# Substitutions in a minibinder designed against an Oceanirhabdus sensory transduction regulator

Target sequence: MLENTRKFHAYVVENNIPMNISESLKGYKVFKVPEIQEFNCGARANILVMITDDDLQVEIYLLNLLTVGEGKDKTAIYDYINRLNTQYPLSTFFENEGKINIRCTIPFNNNFDSKIIIDMINYLRQTVDEEYGRLRHLC

Starting binder sequence: MSEELYRLALEYGFSEEEAKEIADNVGIFEFDENFMDKIREFFLTSKDKEEFKRRLEAKAEEKERQLRR

The target was a sensory transduction regulator from Oceanirhabdus, possibly a single domain of it. The site comprised mostly strand residues, together with neighbouring loops, and mixed aromatic, aliphatic, polar and charged side chains. The starting binder, a 69-residue helical design, could not be placed on the target with confidence. Each mutant was made from, and compared with, the best design so far, termed the incumbent. All structures and outcomes were computed, and none was confirmed by experiment.

## 1. D24N

The D24N mutant's predicted affinity for the target was roughly maintained. The substitution removed a negative charge from the binder's second helix while preserving side-chain size. Neither form docked convincingly, and the starting design remained the incumbent.

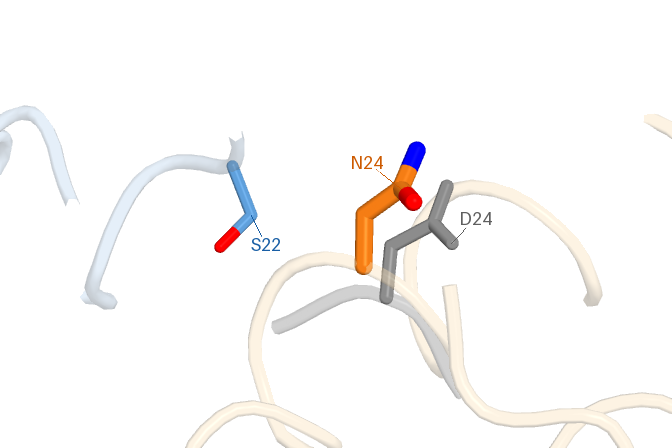
D24N near target Ser22, with the old side chain in gray, the new one in orange and the target in blue. In every panel, a dashed line is a polar contact in that particular model; the discussion ignores those that don't recur across predictions.

## 2. L67F and R68S

Where L67F and R68S were made, predicted affinity slipped. The binder's fourth helix gained an aromatic ring and lost a long cationic side chain. With no reliable pose, the decline could not be traced to a contact, nor could the two substitutions be separated.

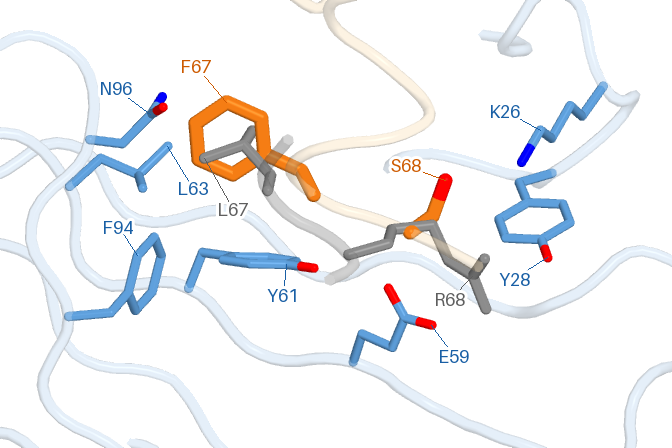
L67F and R68S with target residues including Tyr28, Glu59, Tyr61, Leu63 and Phe94.

## 3. F29Y and F31Y

In terms of predicted binding, F29Y with F31Y made the binder inferior to the incumbent. Each added a hydroxyl to a ring, in the second helix and the following loop respectively. Hydroxyls are costly to bury without a partner, but the uncertain placement left this explanation untested.

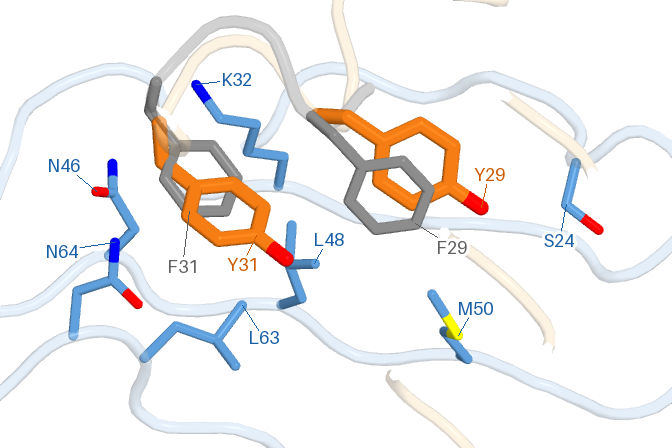
F29Y and F31Y with target residues including Asn46, Leu48, Met50 and Leu63.

## 4. E64D and L67E

The predicted affinity of the E64D/L67E mutant decreased. In the binder's fourth helix, one acid was shortened and another replaced a hydrophobic residue. Aspartate suits helices less well than glutamate, which may have contributed, although no dependable interface was available for inspection.

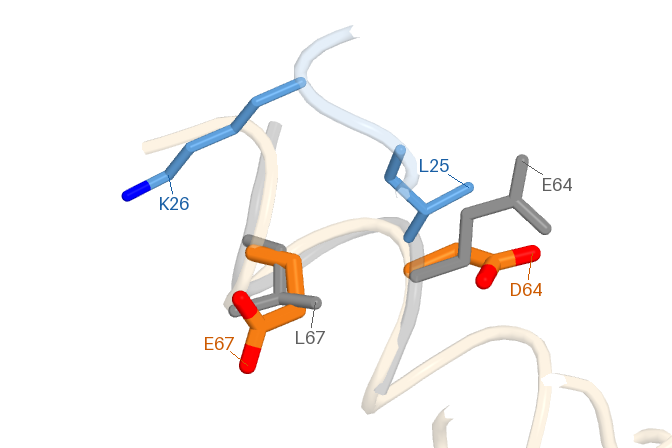
E64D and L67E near target Leu25 and Lys26, with the old binder laid onto the new pose.

## 5. L67S

With L67S alone, modelled affinity fell. A small polar side chain thus served less well than leucine at this position of the fourth helix. Lost hydrophobic surface or weaker helix formation could have been responsible; the pose remained unresolved.

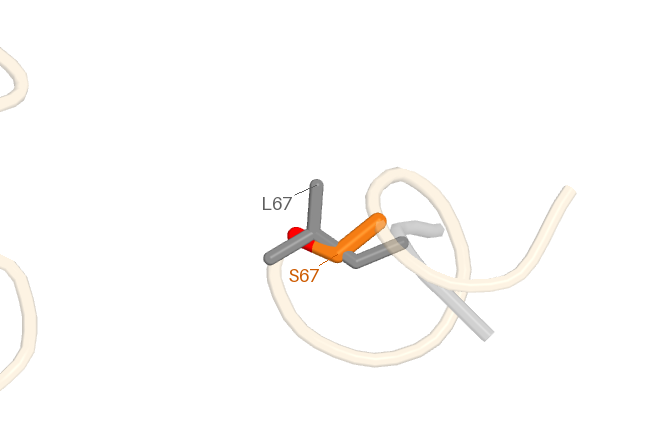
L67S with the old binder laid onto the new pose and no target residue close enough to draw.

## 6. E64D and L67A

E64D with L67A left the binder below the incumbent in predicted binding, again without a trustworthy pose. Alanine favors helices, so the result hinted that binder Leu67 offered more than helix stability. The accompanying Asp64, however, confounded that inference.

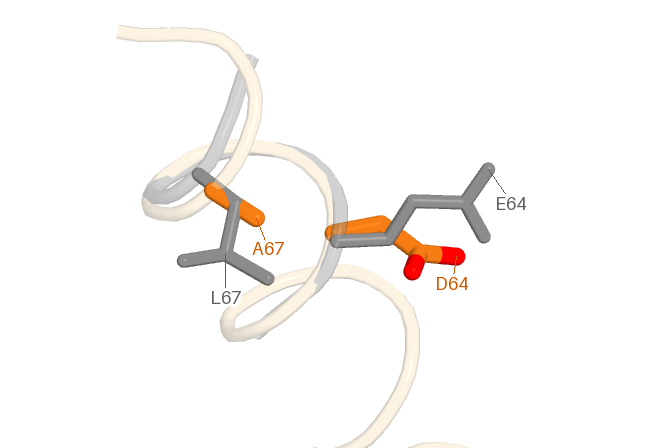
E64D and L67A with the old binder laid onto the new pose and no target residue within drawing range.

## 7. E61A

The E61A mutant's computed affinity decreased. Truncating this glutamate in the binder's fourth helix removed both its charge and most of its length. The binding geometry was too uncertain to show which mattered.

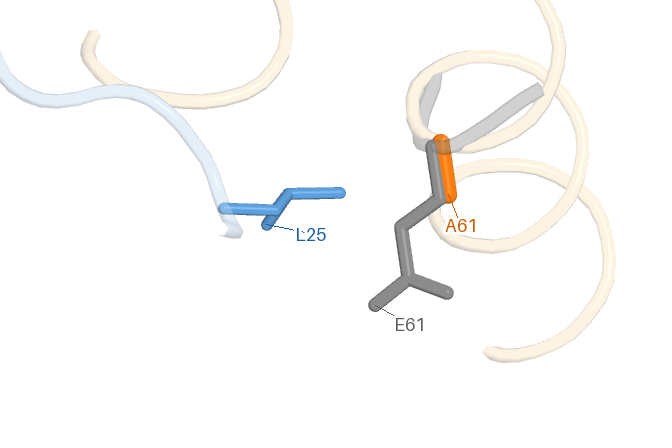
E61A beside target Leu25.

## 8. F31T and E61F

Where F31T and E61F were combined, predicted affinity declined. The binder lost an aromatic ring from its loop and gained one on its fourth helix. No credible pose emerged, and either substitution might have been responsible.

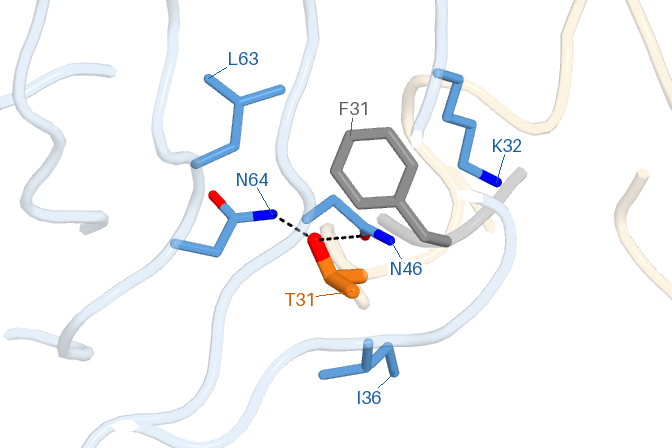
F31T with target Lys32, Ile36, Asn46, Leu63 and Asn64.

## 9. F29V and E61M

In predicted binding, F29V with E61M was about on par with the incumbent, which was retained. The pose stayed uncertain. Methionine, unlike alanine or phenylalanine, resembles glutamate in being long and flexible, so binder position 61 may have needed that shape more than a charge. Compensation by Val29 could not be excluded.

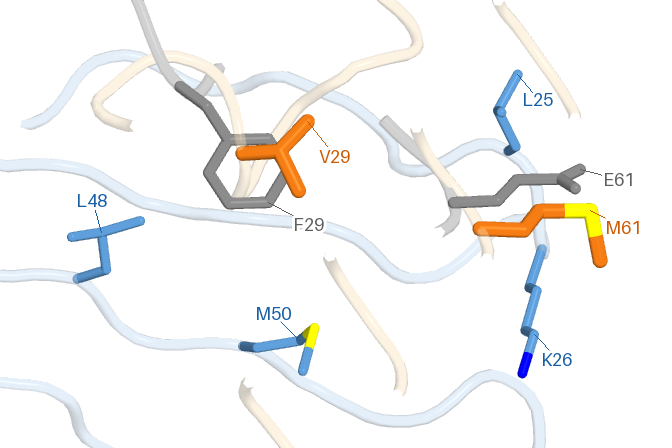
F29V and E61M with target Leu25, Lys26, Leu48 and Met50.

## 10. F29Y and N34E

The F29Y/N34E mutant's predicted affinity dropped. It paired a hydroxyl on the binder's second helix with a new negative charge on the third, and its placement was ambiguous. Tyr29 had again accompanied a decline, though never on its own.

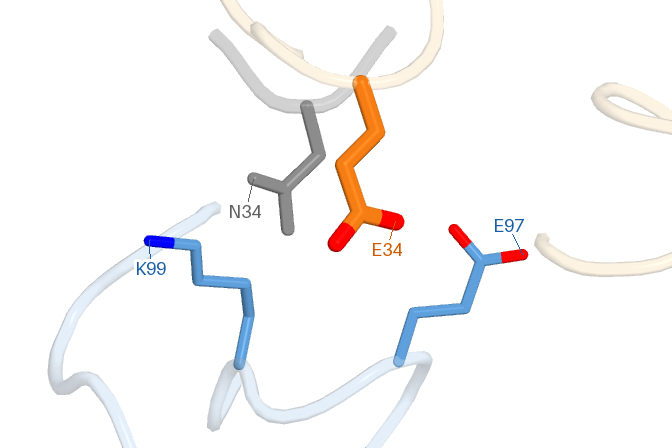
N34E near target Glu97 and Lys99.

## 11. K59Y and E64D

With K59Y and E64D, modelled affinity slipped. The fourth helix exchanged a positive charge for an aromatic ring and again carried the shorter acid. No reliable contacts explained the result, and the starting design remained the incumbent.

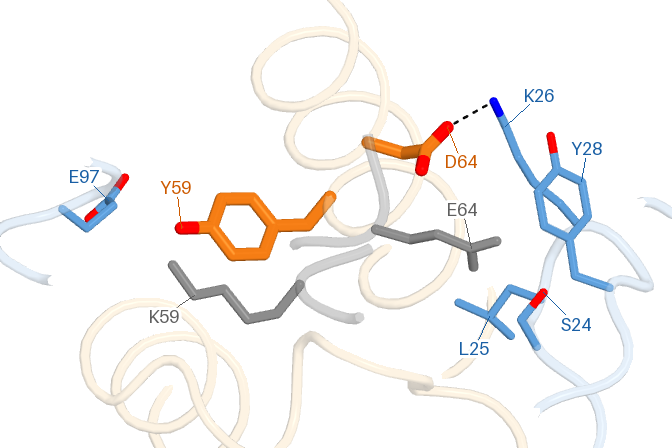
K59Y and E64D with target Ser24, Leu25, Lys26, Tyr28 and Glu97.

## 12. Q66D

Q66D left the binder roughly level with the incumbent in predicted binding and was not kept. Whereas Gln66 had no dependable placement, the new aspartate on the binder's fourth helix lay close to Glu97 in a target loop. Like charges repel, so this was an unpromising pairing, even though it carried no evident net penalty.

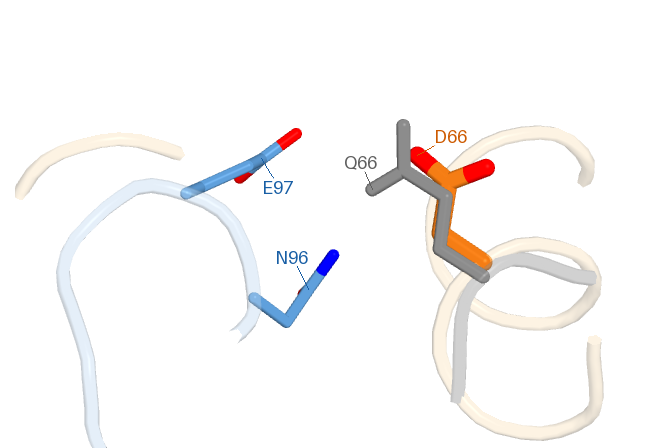
Q66D near target Asn96 and Glu97.

## 13. E30D and Q66R

The predicted affinity of the E30D/Q66R mutant increased, and it became the incumbent. Where the starting design had offered no reliable contacts, Asp30 in the binder's loop formed a salt bridge with target Lys32. Binder Arg66 lay against target Glu97 and formed a salt bridge with it, supplying the opposite charge that Asp66 had lacked. Charge complementarity at separate points plausibly helped to orient the binder, but neither substitution could be credited alone.

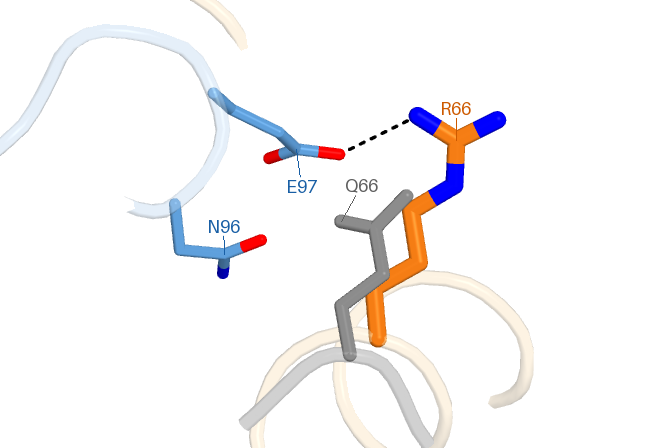
Q66R near target Asn96 and Glu97.

## 14. N25H and R69Q

Where N25H and R69Q were added, predicted affinity climbed, and both were carried forward. Asn25, in the binder's second helix, had only grazed target Ser22 and Glu23. The larger histidine rested against target Glu23 and Leu25 and hydrogen-bonded to the Glu23 backbone, while binder Asp24 settled against target Ser22.

At the binder's C-terminus, Arg69 had made no persistent contact, whereas Gln69 formed a hydrogen bond through its backbone to target Arg103. Removing a positive side chain may have eased that approach, although the contributions of the two substitutions were not separated.

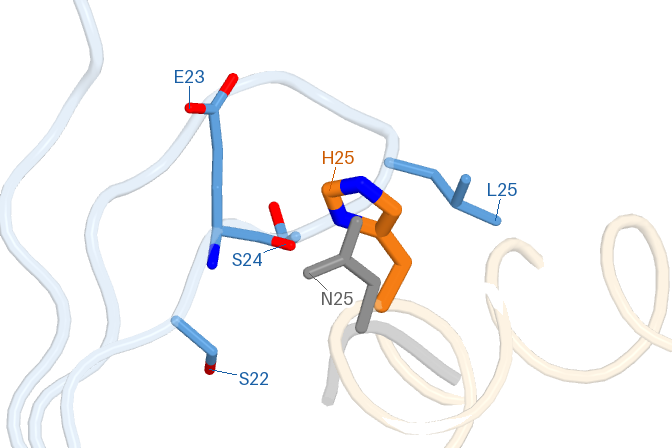
N25H with target Ser22, Glu23, Ser24 and Leu25.

## 15. D24N

In the new incumbent, D24N again left predicted binding about unchanged and was not adopted. Binder Asn24 lay against target Ser22 just as aspartate had, suggesting that this contact did not require a charge. Elsewhere, binder Arg68 lost its packing against target Glu59, with little apparent consequence.

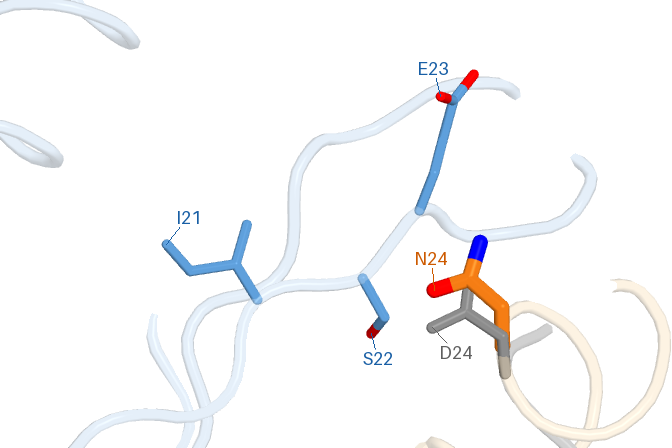
D24N with target Ile21, Ser22 and Glu23.

## 16. E64M

The E64M mutant's predicted affinity increased greatly, making it the incumbent. Glu64, on the binder's fourth helix, had hydrogen-bonded to target Ser24 and leaned against Lys26. Methionine instead packed against target Leu25 and Tyr28. A flexible, nonpolar side chain probably suited this hydrophobic patch better than a carboxylate, a reading also compatible with the decline of every Asp64 mutant.

The interface adjusted elsewhere too. Binder His25 exchanged its contacts with target Glu23 for packing and a hydrogen bond with Ser22, which binder Asp24 no longer touched. The backbone of binder Met1 gained a hydrogen bond to target Asn20.

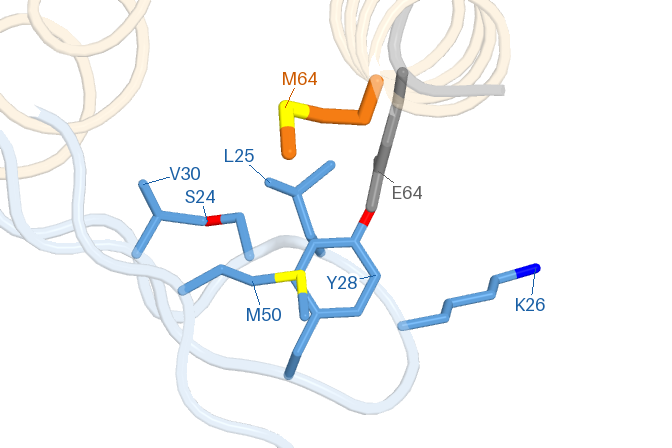
E64M with target Ser24, Leu25, Lys26, Tyr28, Val30 and Met50.

## The final design and the requirements of the site

The best design carried N25H, E30D, E64M, Q66R and R69Q. It had a confidently modelled interface and far better predicted binding than the starting design.

Final binder sequence: MSEELYRLALEYGFSEEEAKEIADHVGIFDFDENFMDKIREFFLTSKDKEEFKRRLEAKAEEKMRRLRQ

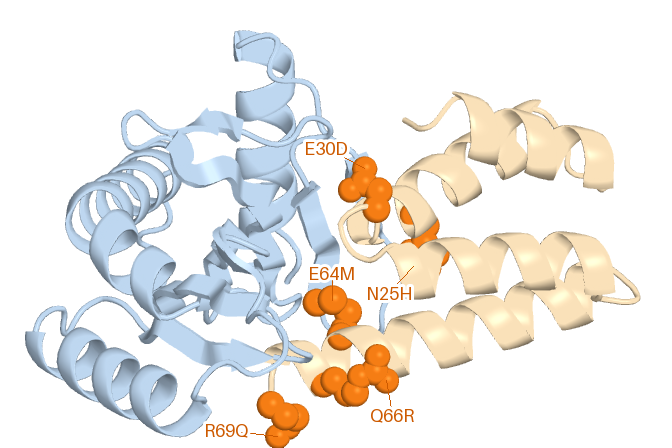
The final complex, with the target in pale blue, the binder in pale orange and the substituted side chains as orange spheres.

The predictions favored hydrophobic side chains at the site's nonpolar patches. Methionine at binder position 64, against target Leu25 and Tyr28, gave the largest gain. Binder Leu67 packed against target Tyr61, Leu63 and Phe94, and every mutant that replaced it fared worse. Binder Phe31 contacted target Asn46 and Leu63, and both mutants lacking it also declined, though each carried a second substitution. Binder Ile28, never varied, covered target Asn20, Ser22, Val30 and Lys32.

Around these patches, the models favored complementary charges and hydrogen bonds. Binder Asp30 and Glu57 paired with target Lys32 and Lys26 respectively, binder Lys63 and Arg66 with target Glu97, and binder Arg68 with target Glu59. Histidine suited binder position 25, beside target Ser22. Position 61 appeared to need a long, flexible side chain, its glutamate lying along target Leu25 and hydrogen-bonding to the Lys26 backbone.

The predictions argued against an acid at binder position 64, truncation at 61 and loss of Leu67, and more tentatively against tyrosine at 29 or replacement of Phe31. An acid facing target Glu97 brought no benefit at position 66, although binder Asp32 remained near that residue in the final model.